Target, an HPr family phosphocarrier protein from a Deltaproteobacteria bacterium: MATLTKSLIIRNPRGLHVRAATVLANALKPFDAEVTITLGEQSANAKSVMHLLLLTAGQGAEVEVSAVGPQAPEAMDAVSDVITDGFGESG

Starting binder, a 64-residue minibinder: SDDDEDDVEREIERVNDEKDEKIQAAFAANKDSDDEDAVDRELERILEEYKREVEEIYARKRRG

Folding the sequences together gives this model.
């Protein structure tokens, strides 16, 4: 079906490190959607902490988020909120 | 030949699930803790285990 895509900027100083990836993956687990985050040539299943960490996305990295599935709009909103809030980390 | 690749892929998926669970359990167990350094150390240890196990699986698959 339709794939939603959006470009987002990693804002927190430590980037997409293990704590941030865990927050993101947990936020996306309730949604019936496949969510993929891409940095350059690398892509990651956003519901897998390990895959997210392999992106090595640091502060300022521009990532493309894609979501497909019955709850893709809800998942896209959730991932956008988490990333723009800096994964719940102030700063 | 195809059966061997299925075993490797299943092994990779199991390592992912296992480490994801360990990380989430460590994070949840320390949700109310003020000791952020202890959480970070445990998470980093799990991440290093994951990277080594995955690299070994890929290296084995590449060699045959």

The site on the target was mostly helical. It offered hydrophobic side chains (Val18, Val23, Val49, Met50 and Leu53), polar ones (Thr22, Asn26, Ser48 and His51) and positive charges (Arg14, Arg19 and Lys29). The binder met it with two helices, the first contributing residues from Asn16 to Phe27 and the second from Glu36 to Tyr50.

None of these binders was made or assayed, and every structure and binding effect was computed. Each mutant was built on the working design, the best sequence up to that point, and compared with it.

## Mutant 1: Q24F

Gln24, on the binder's first helix, hydrogen-bonded to target Asn26 and Lys29. The Q24F variant was predicted to gain affinity and became the working design. Phe24 lay against target Ala25, Asn26, Lys29 and Val49. Burying a ring on this partly nonpolar patch probably outweighed the loss of hydrogen bonds that water could also supply.

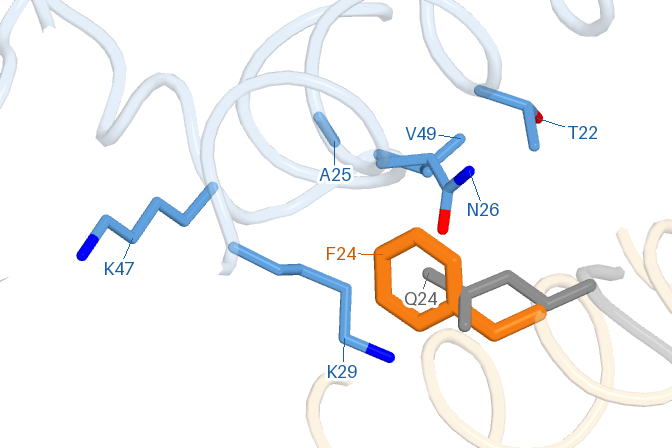
Q24F beside target Ala25, Asn26, Lys29 and Val49, with the old side chain gray, the new one orange and target residues blue. Only one of the repeated predictions is pictured each time, with dashes for its possible hydrogen bonds; only those that persist from model to model count as bonds in the text.

## Mutant 2: E18V

Binder Glu18, on the first helix, had no lasting contact with the target. E18V appeared to have essentially no effect on predicted binding and was not kept. The valine made no steady contact either, which probably explained the result, although binder Glu44 now rested against target Val18.

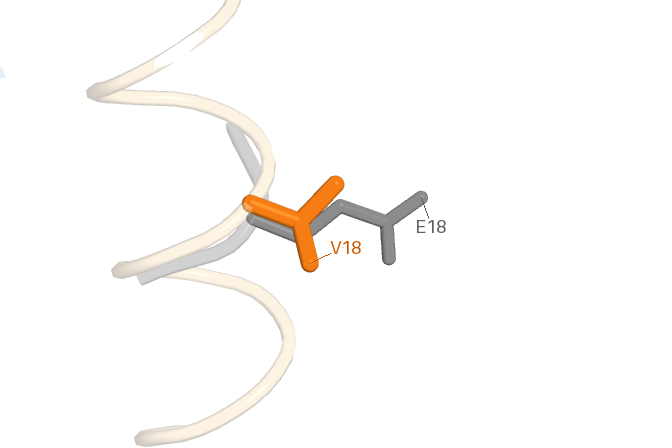
E18V, with no target residue near enough to be drawn.

## Mutant 3: Y50L

Tyr50, on the binder's second helix, packed against target Met50. With Y50L, the complex was expected to form far less readily, so the tyrosine stayed. The mutant could not be placed reliably on the target. Methionine associates well with flat aromatic rings, and a branched leucine may have been a poor substitute.

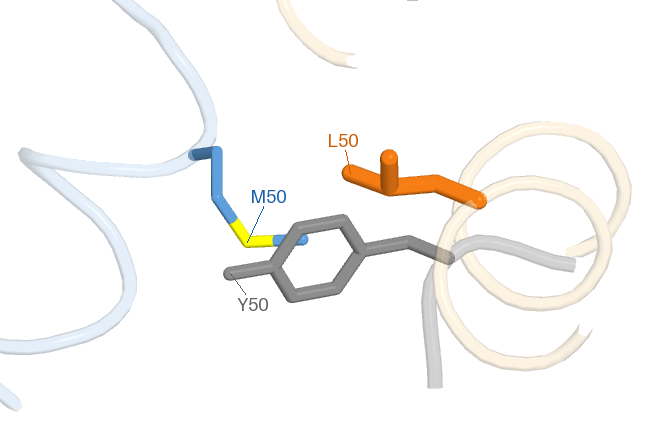
Y50L beside target Met50.

## Mutant 4: I23V/Y50F

Binder Ile23, on the first helix, touched target Thr22, Val49 and Met50, while Tyr50 also met Met50. The I23V/Y50F variant was predicted to lose affinity and was dropped. Phe50 kept its contact, but Val23 reached only Thr22 and Val49. The shorter side chain may have left a gap beside Met50, though the missing tyrosine hydroxyl could also have mattered.

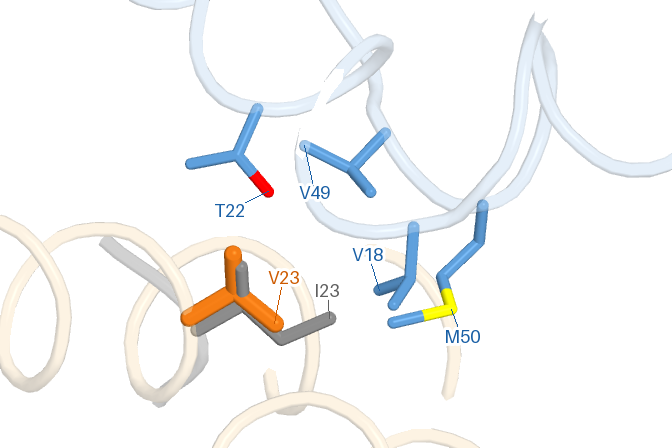
I23V among target Val18, Thr22, Val49 and Met50.

## Mutant 5: F27L

Phe27, on the binder's first helix, covered target Thr22 and Val23. F27L appeared to impair modelled binding severely and was discarded. No dependable bound arrangement emerged. Leucine is also hydrophobic, so the position probably needed the breadth and shape of the ring as well.

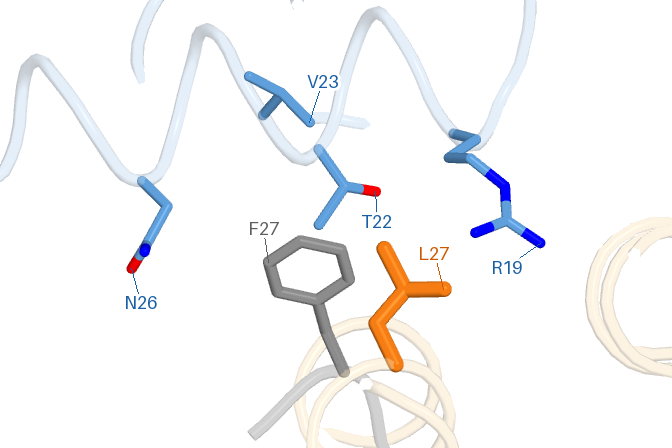
F27L near target Arg19, Thr22, Val23 and Asn26.

## Mutant 6: K19N/D20M

On the binder's first helix, Lys19 lay along target Met50, and Asp20 hydrogen-bonded to Ser48 and the backbone of Val49 and Met50. With K19N/D20M, the complex was expected to form much less readily, and the pair was rejected. Its binding geometry was uncertain. Methionine could not reproduce the aspartate's hydrogen bonds, a plausible cause, but the shortening at position 19 was not tested separately.

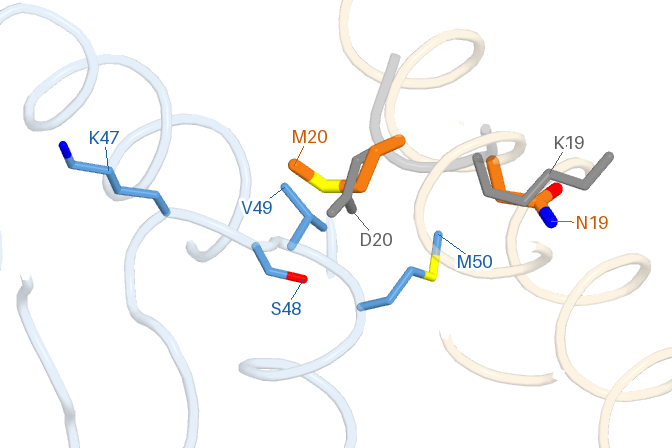
K19N/D20M near target Lys47, Ser48, Val49 and Met50.

## Mutant 7: F27M/E44D

Binder Phe27 sat on target Thr22 and Val23, while Glu44, on the second helix, only grazed Val18. The F27M/E44D variant was predicted to lose affinity and was set aside. Met27 retained Thr22 but lost Val23, and Asp44 made no steady contact. Reduced coverage at position 27 fitted the leucine result, although either mutation could have contributed.

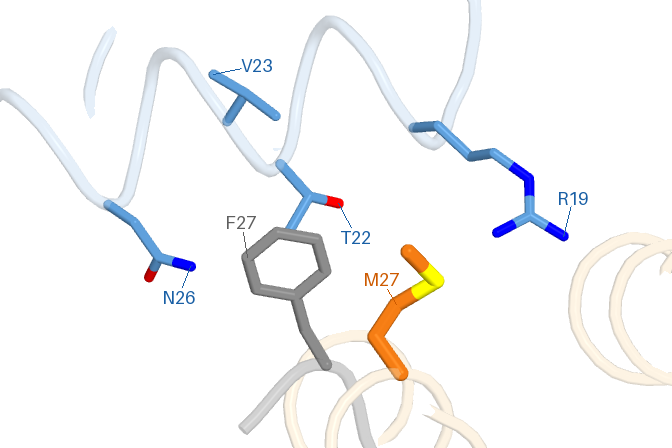
F27M near target Arg19, Thr22, Val23 and Asn26.

## Mutant 8: N16Y

Asn16, on the binder's first helix, touched target Met50 and His51 and hydrogen-bonded to the latter. N16Y appeared to weaken predicted binding, so the asparagine remained. Tyr16 touched both residues and reached Leu54, but the hydrogen bond was gone. The added surface apparently did not make up for that loss or for the cost of accommodating a bulky ring.

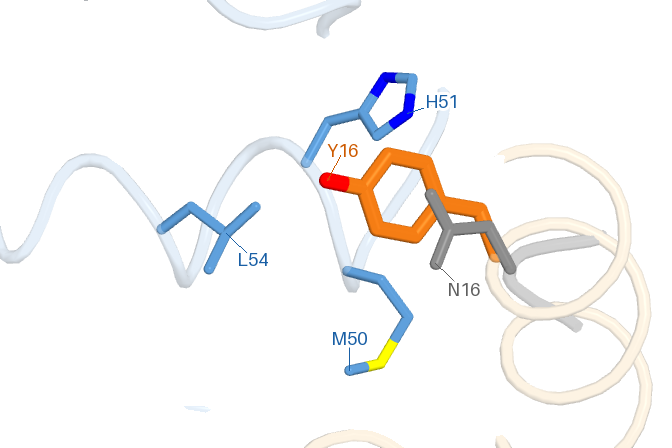
N16Y beside target Met50, His51 and Leu54.

## Mutant 9: L43M

Leu43, on the binder's second helix, packed against target Val18 and Arg19. With L43M, the complex was expected to form about as readily as before, and the working design did not change. Met43 kept both contacts and added Thr22. The two similarly sized hydrophobic residues seemed to fill this space equally well.

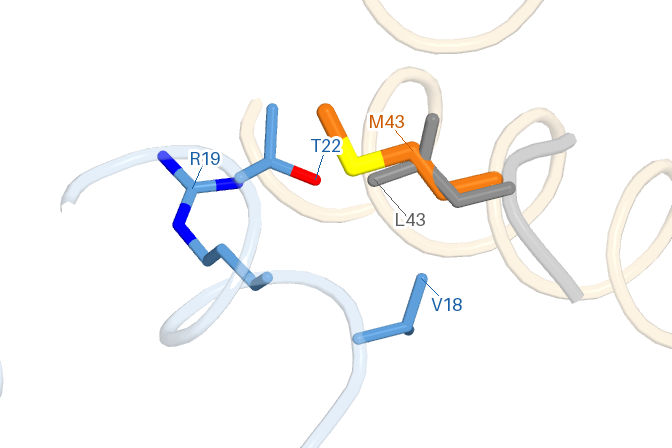
L43M beside target Val18, Arg19 and Thr22.

## Mutant 10: I23M/E36W

Binder Ile23 nestled against target Thr22, Val49 and Met50, while Glu36, on the second helix, only brushed Arg19. The I23M/E36W variant was predicted to lose a great deal of affinity and was abandoned. The model settled on no credible complex. Methionine may have fitted the isoleucine's niche badly, or tryptophan may have been too large beside Arg19.

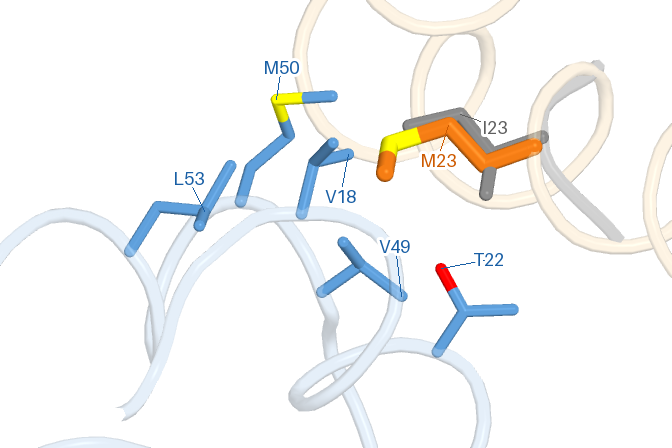
I23M, superimposed on the earlier design's pose, near target Val18, Thr22, Val49, Met50 and Leu53.

## Mutant 11: F24D/E36D

Binder Phe24 covered target Ala25, Asn26, Lys29 and Val49, and Glu36 made marginal contact with Arg19. F24D/E36D appeared to impair computed binding sharply and was not adopted. No trustworthy placement was found. Putting a small, charged group where the ring had been buried was a likely cause, even with Lys29 nearby, though the effect of E36D could not be separated.

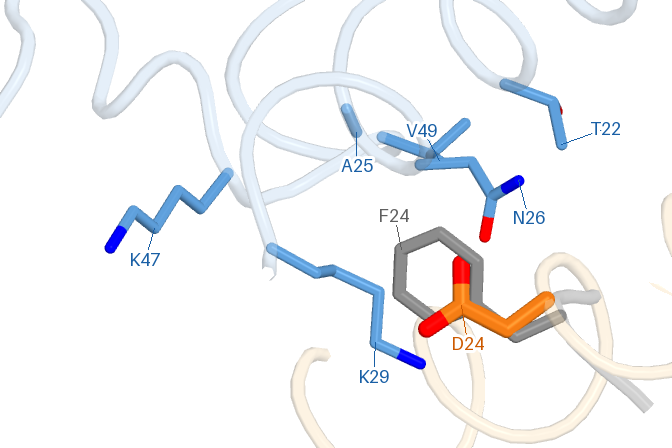
F24D, superimposed on the earlier design's pose, near target Ala25, Asn26, Lys29 and Val49.

## Mutant 12: D20N

Binder Asp20 held target Ser48 and the Val49 and Met50 backbone through hydrogen bonds. With D20N, the complex was expected to form far less readily, so the aspartate stayed. The mutant's position on the target was unresolved. Asparagine is almost the same size, but it is neutral and replaces one accepting oxygen with a donor. The carboxylate itself therefore seemed necessary, probably to accept bonds from the backbone NH groups at the start of a target helix.

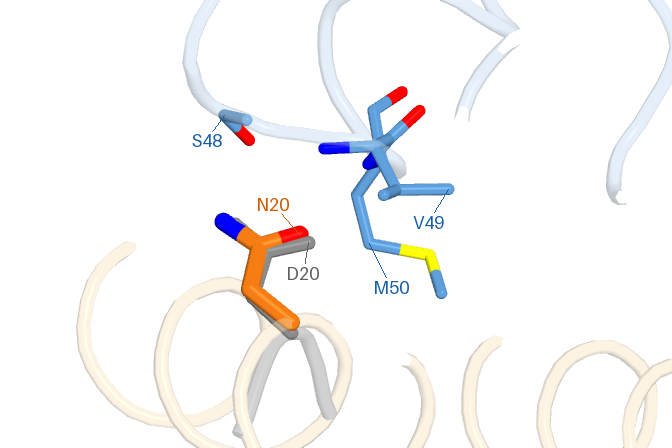
D20N, superimposed on the earlier design's pose, beside target Ser48, Val49 and Met50.

## Mutant 13: K19Y/Y50H

Binder Lys19 and Tyr50 both touched target Met50, one from each helix. The K19Y/Y50H variant was predicted to gain affinity and became the working design, retaining Q24F. His50 stayed against Met50, while Tyr19 made only light contact with it. Elsewhere, binder Phe24 gained target Thr22 and binder Leu47 gained target Val18, but Asn16 lost its hydrogen bond to His51. Keeping a ring at position 50 while the helices settled slightly differently may have helped, but neither mutation could be credited alone.

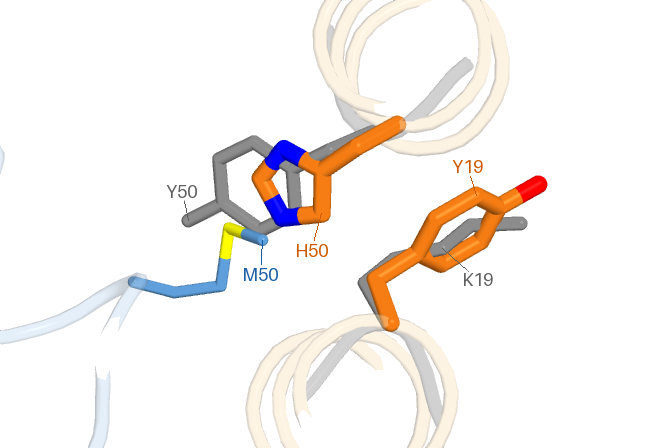
K19Y/Y50H around target Met50.

## Mutant 14: N16M/F24Y

Binder Asn16 now touched only target Met50, while Phe24 spanned Thr22, Ala25, Asn26, Lys29 and Val49. N16M/F24Y appeared to weaken predicted binding greatly and was discarded. Met16 touched Met50 and His51. Tyr24 hydrogen-bonded to the backbone of target Lys47 but lost Thr22 and Val49, and binder Asp20 no longer packed against Val49. The hydroxyl may have drawn the ring out of its seat, although Met16 could have shared the blame.

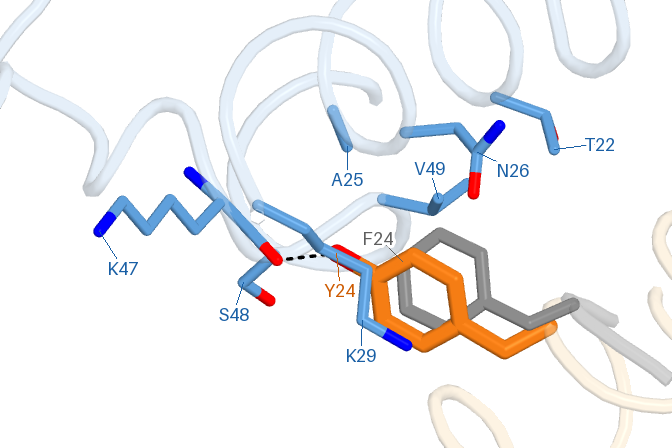
F24Y near target Thr22, Ala25, Asn26, Lys29, Lys47 and Val49.

## Mutant 15: D20I

Binder Asp20 packed against target Ser48 and Val49 while hydrogen-bonding to Ser48 and the backbone of Val49 and Met50. With D20I, the complex was expected to form much less readily, and the mutation was rejected. No convincing bound structure resulted. Like methionine and asparagine, isoleucine lacked the carboxylate, and it would probably have buried the target's polar groups without partners.

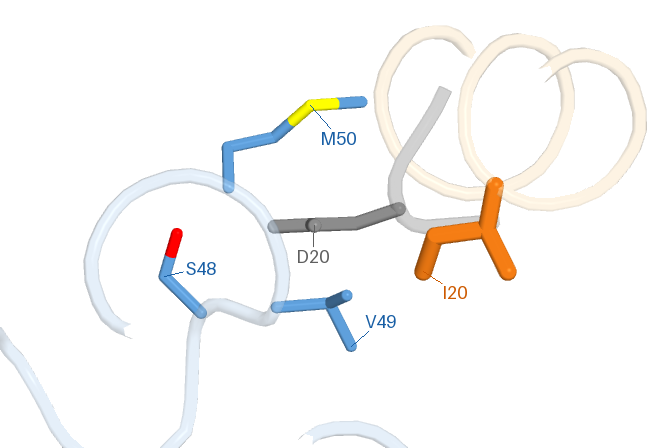
D20I beside target Ser48, Val49 and Met50.

## Mutant 16: F27P

Binder Phe27 rested on target Arg19, Thr22 and Val23. The F27P variant was predicted to suffer a large loss of affinity and was dropped. The model could not locate it on the target with confidence. Proline removed the aromatic surface and, lacking a backbone NH, may also have distorted the first helix.

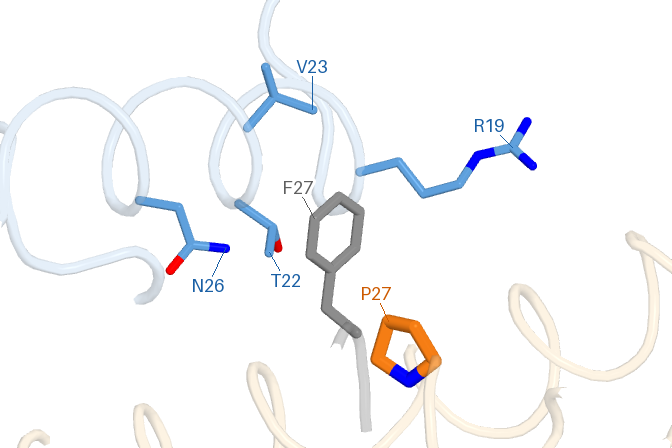
F27P near target Arg19, Thr22, Val23 and Asn26.

## Mutant 17: E36L

In this working design, binder Glu36 packed against target Arg19 and formed a salt bridge with it. E36L appeared to improve predicted binding and was kept. Leu36 gave up the salt bridge but still lay against Arg19, which remained paired with binder Asp40. With that charge already matched, a medium-sized hydrophobic residue along the arginine's aliphatic stem was probably worth more than another acid.

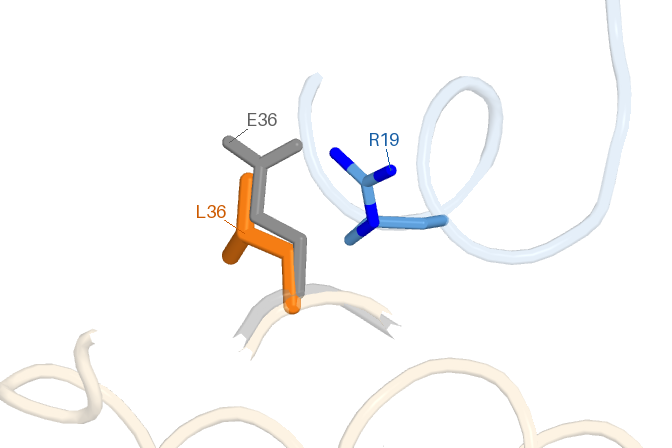
E36L beside target Arg19.

## What the predictions favored

The best design carried K19Y/Q24F/E36L/Y50H. Its interface was modelled with confidence, and it was predicted to bind far better than the starting binder.

Final binder: SDDDEDDVEREIERVNDEYDEKIFAAFAANKDSDDLDAVDRELERILEEHKREVEEIYARKRRG

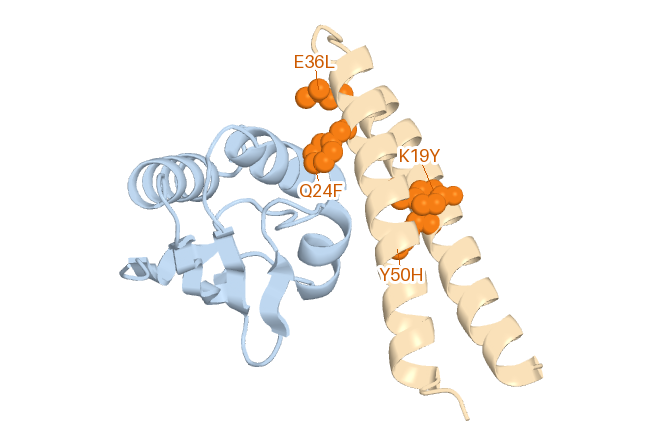
The whole final complex, with the target pale blue, the binder pale orange and the side chains that differ from the start shown as orange spheres.

On the binder's first helix, the predictions favored an aspartate at position 20 to hold target Ser48 and the adjoining backbone. Beyond it, they favored isoleucine at 23 against Thr22, Val49 and Met50, phenylalanine at 24 on the patch around Ala25 and Val49, and phenylalanine at 27 over Thr22 and Val23.

On the second helix, they favored leucine at 36 along target Arg19, leucine or methionine at 43 against Val18, and a ring at 50 against Met50, best as histidine together with Tyr19. Binder Asp40, paired with target Arg14 and Arg19, and Leu47, against Val18, Met50 and Leu53, also carried the interface but were never varied.

The changes to avoid were losing the carboxylate at 20, losing the ring at 27 or 50, and placing tyrosine at 16. Replacements for Ile23 and Phe24 also fared poorly, though only tested in pairs. Overall, the predictions favored closely fitting hydrophobic side chains around a precise polar anchor, and touching more of the target was not enough by itself.